# Changing an antibody Fv against a Mycoplasmoides acyl carrier protein homolog

Target, an acyl carrier protein homolog from Mycoplasmoides: MQTHEILLKIKEIAKSKNFNLNLDEKTINQPLRELKIDSLDMFSIVVSLENEFGISFDDEKLMNLKNLADLVLEVKNLLAKKGV

Starting Fv, numbered sequentially along each chain: VH: QVQLVQSGGEVKKPGASVKVSCKASGYGSTRLLISWVRQAPGQGLEWMGWILLIFGATNYEQKFQGRVTMTTDTSTGTAYMELRSLTSDDTAVYYCARGHQDAPIGRPTHAMDVWGQGTTVTVSS VL: DIQLTQSPDSLAVSLGERATINCKSSQSLYDSRYNRNSLAWYQQKPGQPPKLLIYWASERLSGVPDRFSGSGSGTDFTLTISSLQAEDVAVYYCQQYATNNITFGGGTKVDIK

A model of the two together, with the target as the first chain:
Amino acid sequence: MQTHEILLKIKEIAKSKNFNLNLDEKTINQPLRELKIDSLDMFSIVVSLENEFGISFDDEKLMNLKNLADLVLEVKNLLAKKGV
Amino acid sequence: QVQLVQSGGEVKKPGASVKVSCKASGYGSTRLLISWVRQAPGQGLEWMGWILLIFGATNYEQKFQGRVTMTTDTSTGTAYMELRSLTSDDTAVYYCARGHQDAPIGRPTHAMDVWGQGTTVTVSS
Amino acid sequence: DIQLTQSPDSLAVSLGERATINCKSSQSLYDSRYNRNSLAWYQQKPGQPPKLLIYWASERLSGVPDRFSGSGSGTDFTLTISSLQAEDVAVYYCQQYATNNITFGGGTKVDIK
């Protein structure tokens, strides 16, 4: 699954929770705290991604996420392990 | 089923610090939204702060800002609350509690559906 | 911050009768993102931690008896025990989570008359 497809899914999930993410190149590398998403909403996005893609994030990697690019990379890595 | 087990009661002198542990067990224990709530003898419930393990987020009640530190040890599934510069007004039972996660909305809430047994901290001269 | 005022401070109710506890908030607890009011109700018995009964103002936690119900919206909320049982003698607290700064009401002691 390509990076842009994963970003679109993140945007769809965020929109379903009543906020819009700007998904340009600068935004995906911004610290998560600068995206104006409270931490509980971000947790909800992460859980939705796990359910949507049938993946399970490593807790230590979740604690160390810096930006959306890190999240997308981890989704790609987990999907590759599933053979998708 | 998540269970929260807290460290044993403590007696402290004014000016000391106390660090209470809260070990979570069961599914999703390292992803919990943990609140710390205290109750002085004969008094109501007083929220102190919360910690969300993912993203390292904390939020402290203004009254405790600068005196409290909430941390976690993901290797053990344990949350900690440290309260510094104790006075006799800090004598209370200290609880940790999990935010409810069964909401159909998929977002944890600060409604606290699992509570630790409580840790009694007595601050006396 | 959001203040919660509970009334009455205490009440005595005969077995099998209705107990009604009110919680008033200094600000609206409505969350438009979820179309819900961010209010919870707890029961606490002596020597025990609090027990969650109701969240989102009216949603009963699994395993909580049907006699417990929550209602209200905005700033005015009610916990109702439709038929008081002996095991319902406790202190009841409301709690708001409309913001990231949590507050509790002062509590209402319920006794059998």

All structures and binding effects here are computed predictions, not laboratory measurements.

## Heavy Trp50Arg + heavy Phe55Lys + light Arg33Tyr

This variant is classed as affinity-reducing in the prediction. It cannot be placed reliably on the target, so only the old contacts can guide us. Heavy Phe55, in CDR-H2, packs against target Met42 and Phe43, an oily surface ill suited to lysine. Light Arg33, in CDR-L1, forms a salt bridge with target Asp41, which tyrosine cannot do. Heavy Trp50 only grazes target Ser39. Any of these changes could contribute.

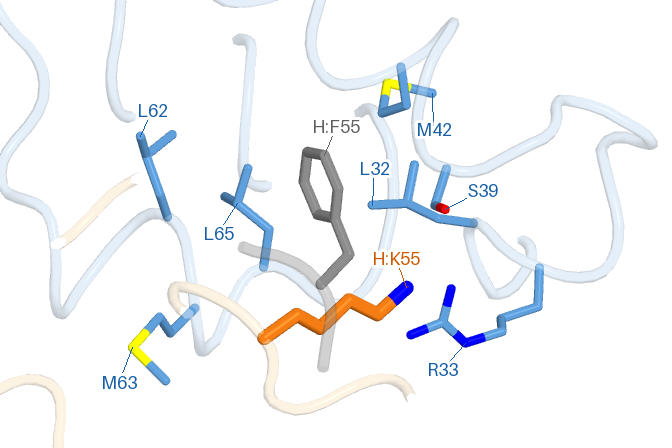
Heavy Phe55Lys laid onto the earlier pose, with the old side chain gray, the new one orange and target residues, including Ser39, Met42 and Leu62, blue. In every panel, a dashed line is a polar contact in that particular model; the text counts only contacts that most of the models share.

## Heavy Ile54Thr + heavy His110Tyr + light Tyr34Gly

After these changes, the binder is predicted to hold the target more loosely than the starting design does. Again, no dependable pose emerges. Heavy Ile54 originally rests on target Phe43 and Leu62, heavy His110 lies against target Leu40, and light Tyr34 skims target Asp41. The smaller, more polar threonine may cover its hydrophobic patch poorly, but the effects cannot be separated.

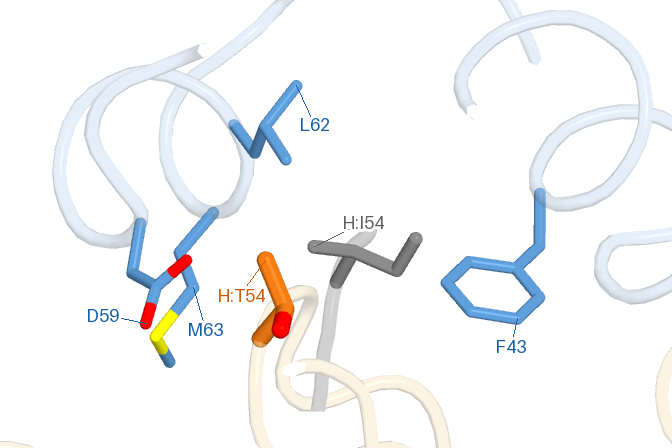
Heavy Ile54Thr laid onto the earlier pose, with target Phe43, Asp59, Leu62 and Met63.

## Heavy Leu52Ser + heavy Arg107Asn + light Arg33Gln

Note that this combination is expected to weaken the complex. Its binding geometry is uncertain. In the starting design, heavy Arg107 of CDR-H3 pairs with target Asp38 and Asp41, and light Arg33 also reaches Asp41. Neutral amides cannot replace those charges, and serine lacks the bulk that heavy Leu52 sets against target Ser39 and Leu40. Both losses plausibly matter.

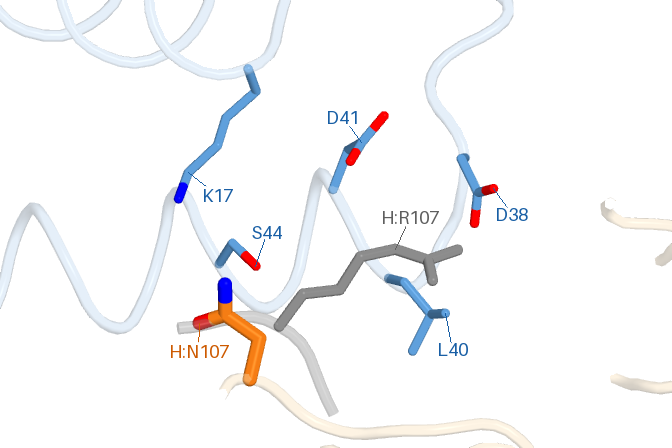
Heavy Arg107Asn, with target Asp38, Leu40, Asp41 and Ser44.

## Heavy Leu53Ser

Grafting this change onto the starting design improves its predicted grip. Leucine at this CDR-H2 position makes no lasting target contact, and serine only brushes target Met63. The neighbors shift, however: heavy Leu52 gains target Phe43 and heavy Phe55 gains target Val46, while heavy Arg107 loses its packing against target Ser44. The benefit may be indirect, through the way the loop settles. This becomes the best design so far.

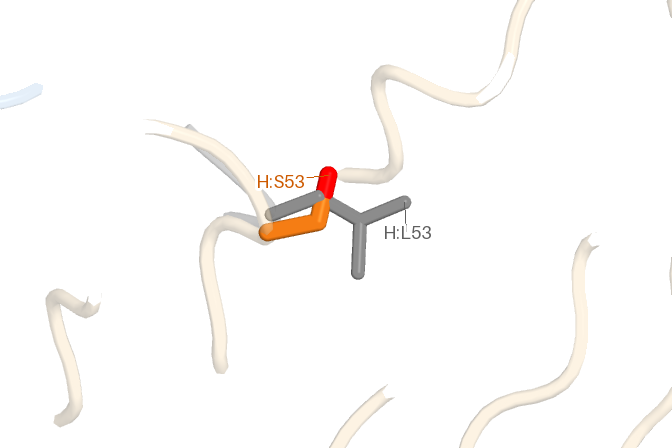
Heavy Leu53Ser, with no target residue near enough to draw.

## Heavy Thr30Ala + heavy Leu52Phe + heavy Gly106Glu

The prediction classes this variant as strongly affinity-enhancing. Where glycine hardly reaches target Ser44, heavy Glu106 forms a salt bridge with target Lys17, hydrogen bonds to Ser48 and Asn51, and packs against Val47. Glutamate suits such a mixed site, having both a carbon stem and a charged tip.

Heavy Phe52 keeps target Leu40 and Phe43 but gives up Ser39, and heavy Ala30 sits closer against target Asp59. Elsewhere, heavy Phe55 trades target Val46 for Leu32 and Ser39, and heavy Arg107 loses its bridge to target Asp38. The gain belongs to the three changes jointly, and all are carried forward.

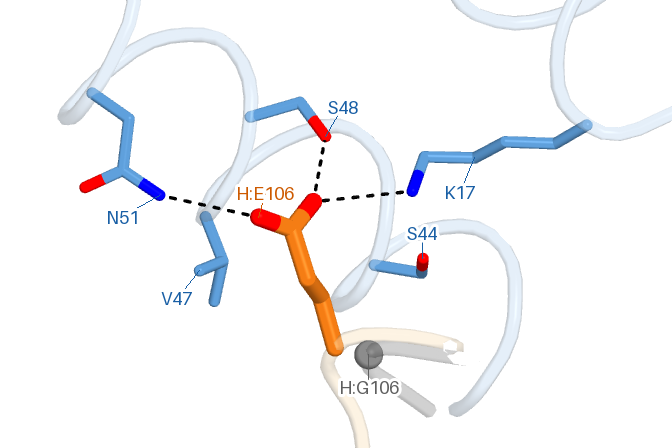
Heavy Gly106Glu, with target Lys17, Val47, Ser48 and Asn51.

## Heavy Glu106Met

With methionine here, the modelled hold is looser than that of the best design so far. It still packs against target Val47, leans on Ser48 and makes a backbone hydrogen bond to Ser44. Gone are the salt bridge to target Lys17 and the hydrogen bonds to Ser48 and Asn51. This single change suggests that the carboxylate matters beyond simply filling space. Glutamate stays.

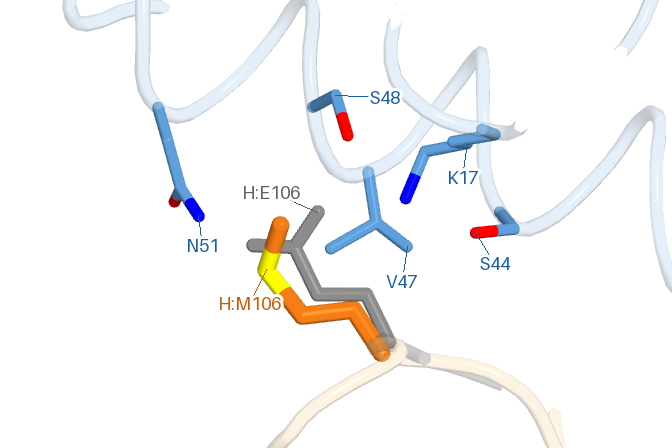
Heavy Glu106Met, with target Lys17, Val47, Ser48 and Asn51.

## Heavy Phe52Leu + heavy Ile54Gly + heavy Arg107Leu

These changes are expected to weaken the complex greatly. Glycine abandons the packing of heavy Ile54 against target Phe43 and Leu62. Heavy Leu107 lies against target Lys17, without arginine's contacts to Leu40, Ser44 and Asp41. Heavy Leu52 still reaches target Leu40 and Phe43, so the other two changes look the likelier causes.

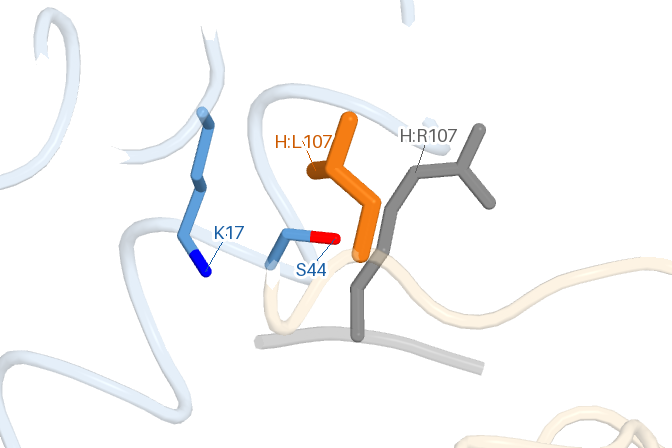
Heavy Arg107Leu, with the old binder laid onto the new pose beside target Lys17 and Ser44.

## Heavy Arg31Thr + heavy Phe55Val + heavy Arg107Lys

Adding these changes sharply loosens the predicted grip. No trustworthy pose remains to inspect. Heavy Arg31, in CDR-H1, normally bridges target Glu50 and Asp59, hydrogen bonds to the Phe57 backbone and packs on Phe43. Threonine has neither its reach nor its charge. Valine offers less surface than heavy Phe55, and lysine at heavy 107 keeps the charge but not arginine's flat guanidinium group. We cannot tell which difference costs most.

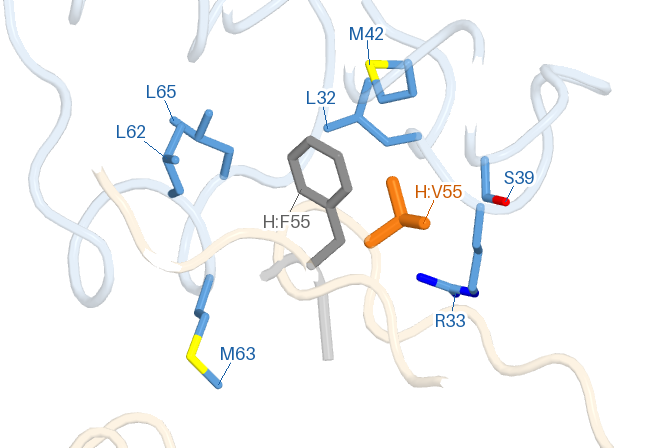
Heavy Phe55Val, with target Leu32, Ser39, Met42 and Leu62.

## Heavy Ala57Asp + heavy Pro104Glu + light Tyr34Phe

This set is classed as affinity-enhancing by the prediction. Heavy Asp57, in CDR-H2, turns a glancing contact with target Ser39 into packing and a hydrogen bond, a natural pairing of carboxylate and hydroxyl. Light Phe34 loses tyrosine's hydrogen bond to target Asp41 but keeps its ring against Phe19. Heavy 104 has no persistent contact before or after, while heavy Pro108 gains target Leu40. The Ser39 bond is a plausible contributor, though it is not tested alone. All three changes join the best design so far.

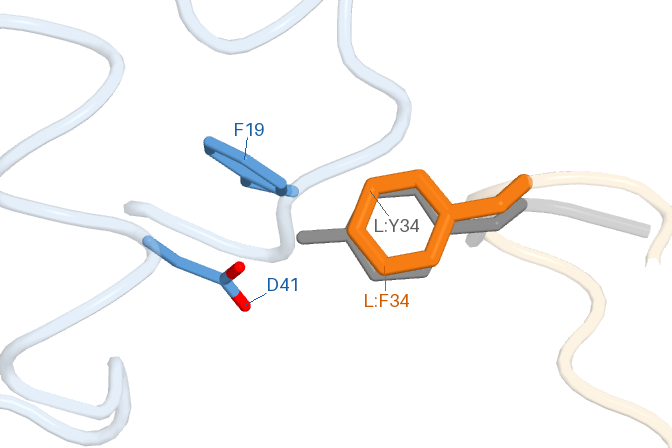
Light Tyr34Phe, with target Phe19 and Asp41.

## Heavy Phe55Met + heavy Arg107Leu + heavy Pro108Tyr

After these changes, the binder is predicted to hold on far more loosely than the best design so far. Heavy Met55 keeps target Ser39 and Met42 but loses Leu32 and Phe43. Heavy Tyr108 keeps target Phe43 but loses Leu40. Heavy Leu107 cannot form the salt bridge to target Asp41, and neighboring Glu106 loses its bridge to target Lys17. Hydrophobic packing and charge pairing appear to erode together.

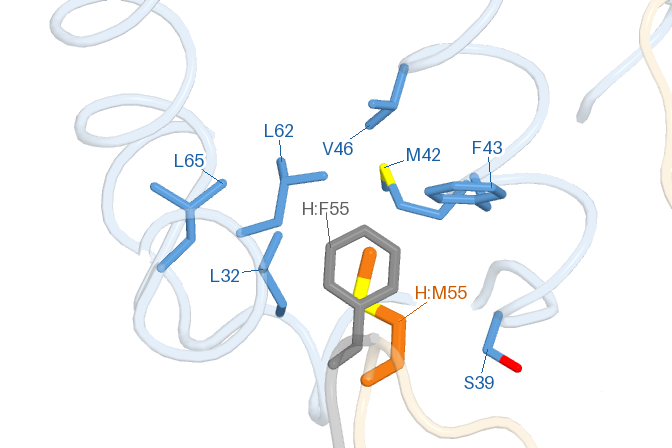
Heavy Phe55Met, with target Leu32, Ser39, Met42 and Phe43.

## Light Thr99Asp

This change is expected to leave the complex about as stable as before. Neither residue at this CDR-L3 position makes steady contact with the target, so the new charge presumably has no partner. Threonine is retained.

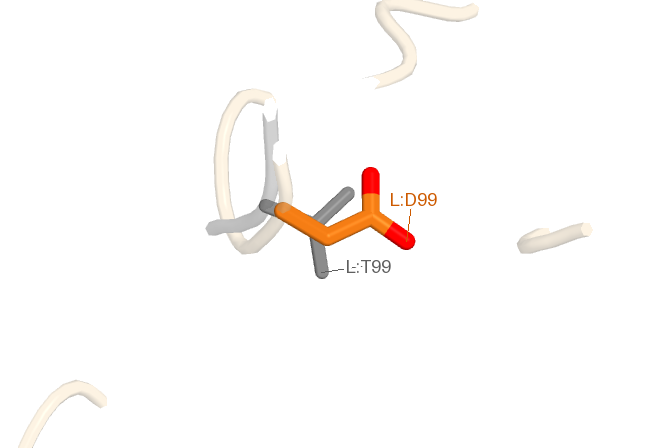
Light Thr99Asp, with no target residue within drawing range.

## Heavy Leu33Phe + heavy Phe52Leu + light Phe34Thr

Grafting these changes onto the best design so far loosens its modelled grip considerably. Heavy Phe33 packs against target Leu40 as leucine does, but heavy 52 now meets target Ser39 instead of Leu40. Light Thr34 no longer reaches target Phe19, and light Arg33 loses its packing on target Asn18. Crowding near Leu40 and the missing light-chain ring are both possible explanations.

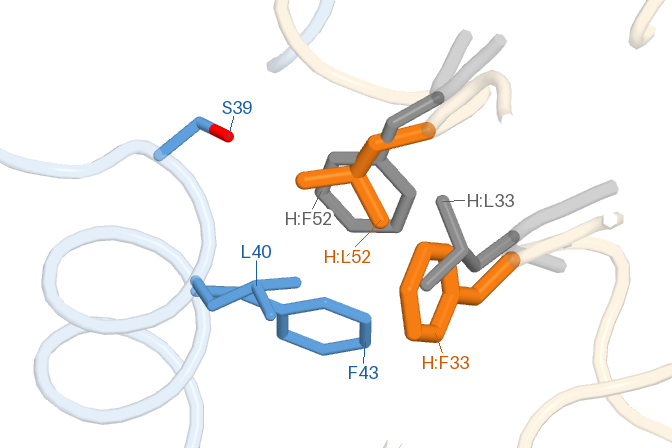
Heavy Phe52Leu and heavy Leu33Phe, with target Ser39, Leu40 and Phe43.

## Heavy Phe52Leu + light Ser32Gly + light Arg33Gly

The predicted classification here is affinity-reducing. Light Gly33 keeps the backbone hydrogen bond to target Asn18, which needs no side chain, but loses the packing on Asn18 and Phe19 and the bridge to Asp41. Heavy Arg107 also lets go of target Asp41, and light Phe34 of target Phe19. Light 32 gives up only a faint contact, and heavy Leu52 retains target Leu40 and Phe43. The missing arginine is the likeliest cause, though it is not isolated.

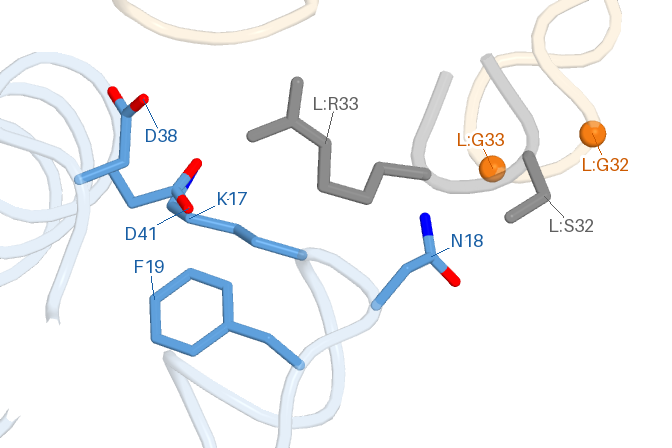
Light Arg33Gly and light Ser32Gly, with target Asn18, Phe19 and Asp41.

## Heavy Arg107Ile

With this one change, the computed hold is much looser than that of the best design so far. Isoleucine packs against target Phe43 and Ser44 but loses Leu40 and the salt bridge to Asp41. The effect spreads: heavy Glu106 loses its bridge to target Lys17, and light Arg33 and Phe34 lose packing on target Asn18 and Phe19, respectively. We can infer that this arginine helps seat both CDR-H3 and CDR-L1.

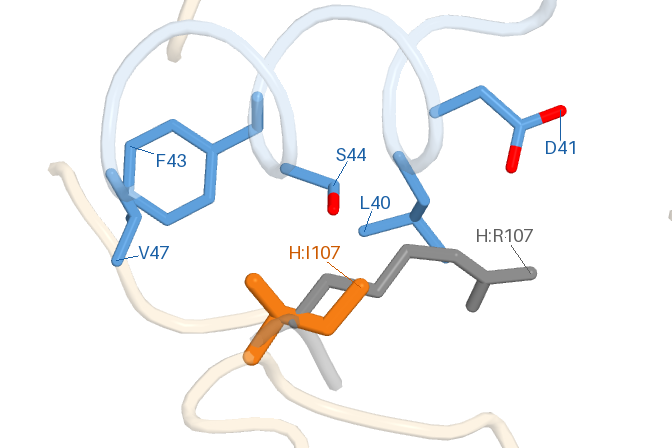
Heavy Arg107Ile, with target Leu40, Asp41, Phe43 and Ser44.

## Heavy Ile105Gln

Note that this change is expected to weaken the complex substantially. Isoleucine only skims target Lys17 and Ser44, whereas the glutamine variant makes backbone hydrogen bonds to both. Meanwhile, heavy Pro108 loses target Leu40 and light Phe34 loses target Phe19. These contacts do not readily explain so large a drop, although isoleucine may help shape CDR-H3.

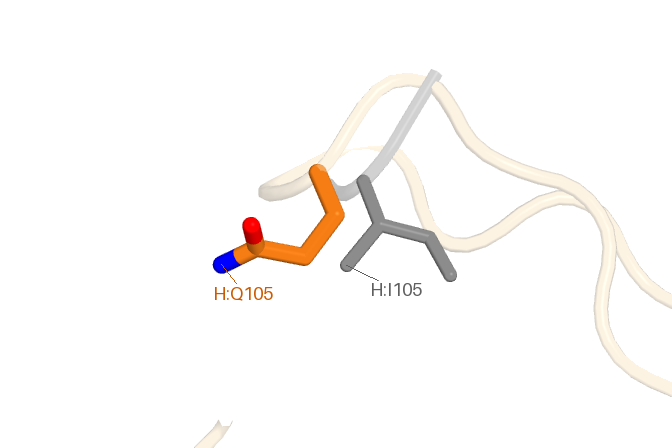
Heavy Ile105Gln, with no target residue close enough to show.

## The resulting design

The best design overall carries heavy Thr30Ala + Leu52Phe + Leu53Ser + Ala57Asp + Pro104Glu + Gly106Glu and light Tyr34Phe. It is predicted to bind far better than the starting design, with a confidently modelled interface.

Its sequence is: VH: QVQLVQSGGEVKKPGASVKVSCKASGYGSARLLISWVRQAPGQGLEWMGWIFSIFGDTNYEQKFQGRVTMTTDTSTGTAYMELRSLTSDDTAVYYCARGHQDAEIERPTHAMDVWGQGTTVTVSS VL: DIQLTQSPDSLAVSLGERATINCKSSQSLYDSRFNRNSLAWYQQKPGQPPKLLIYWASERLSGVPDRFSGSGSGTDFTLTISSLQAEDVAVYYCQQYATNNITFGGGTKVDIK

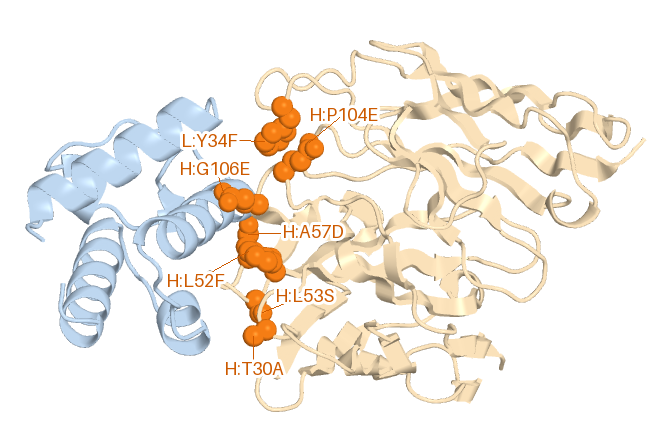
The whole final complex, with the target pale blue, the binder pale orange and side chains that differ from the start as orange spheres.

## What this target wants from a binder

The predictions favor hydrophobic cover over target Leu40, Met42, Phe43 and Leu62, supplied by heavy Leu33, Phe52, Ile54, Phe55 and Pro108, with a ring at light 34 against target Phe19.

Around that patch, they favor matched polar partners: arginines at heavy 107 and light 33 for target Asp41, arginine at heavy 31 for target Glu50 and Asp59, glutamate at heavy 106 for target Lys17, Ser48 and Asn51, and aspartate at heavy 57 for target Ser39. Single changes support Arg107, Glu106, Ile105 and Ser53 of the heavy chain, the last two despite little direct contact. The other preferences rest on contacts and combined changes.

The predictions argue against replacing those charged residues with hydrophobic ones, shrinking heavy 54 or 55 or making them polar, and assuming that an added hydrogen bond must improve binding.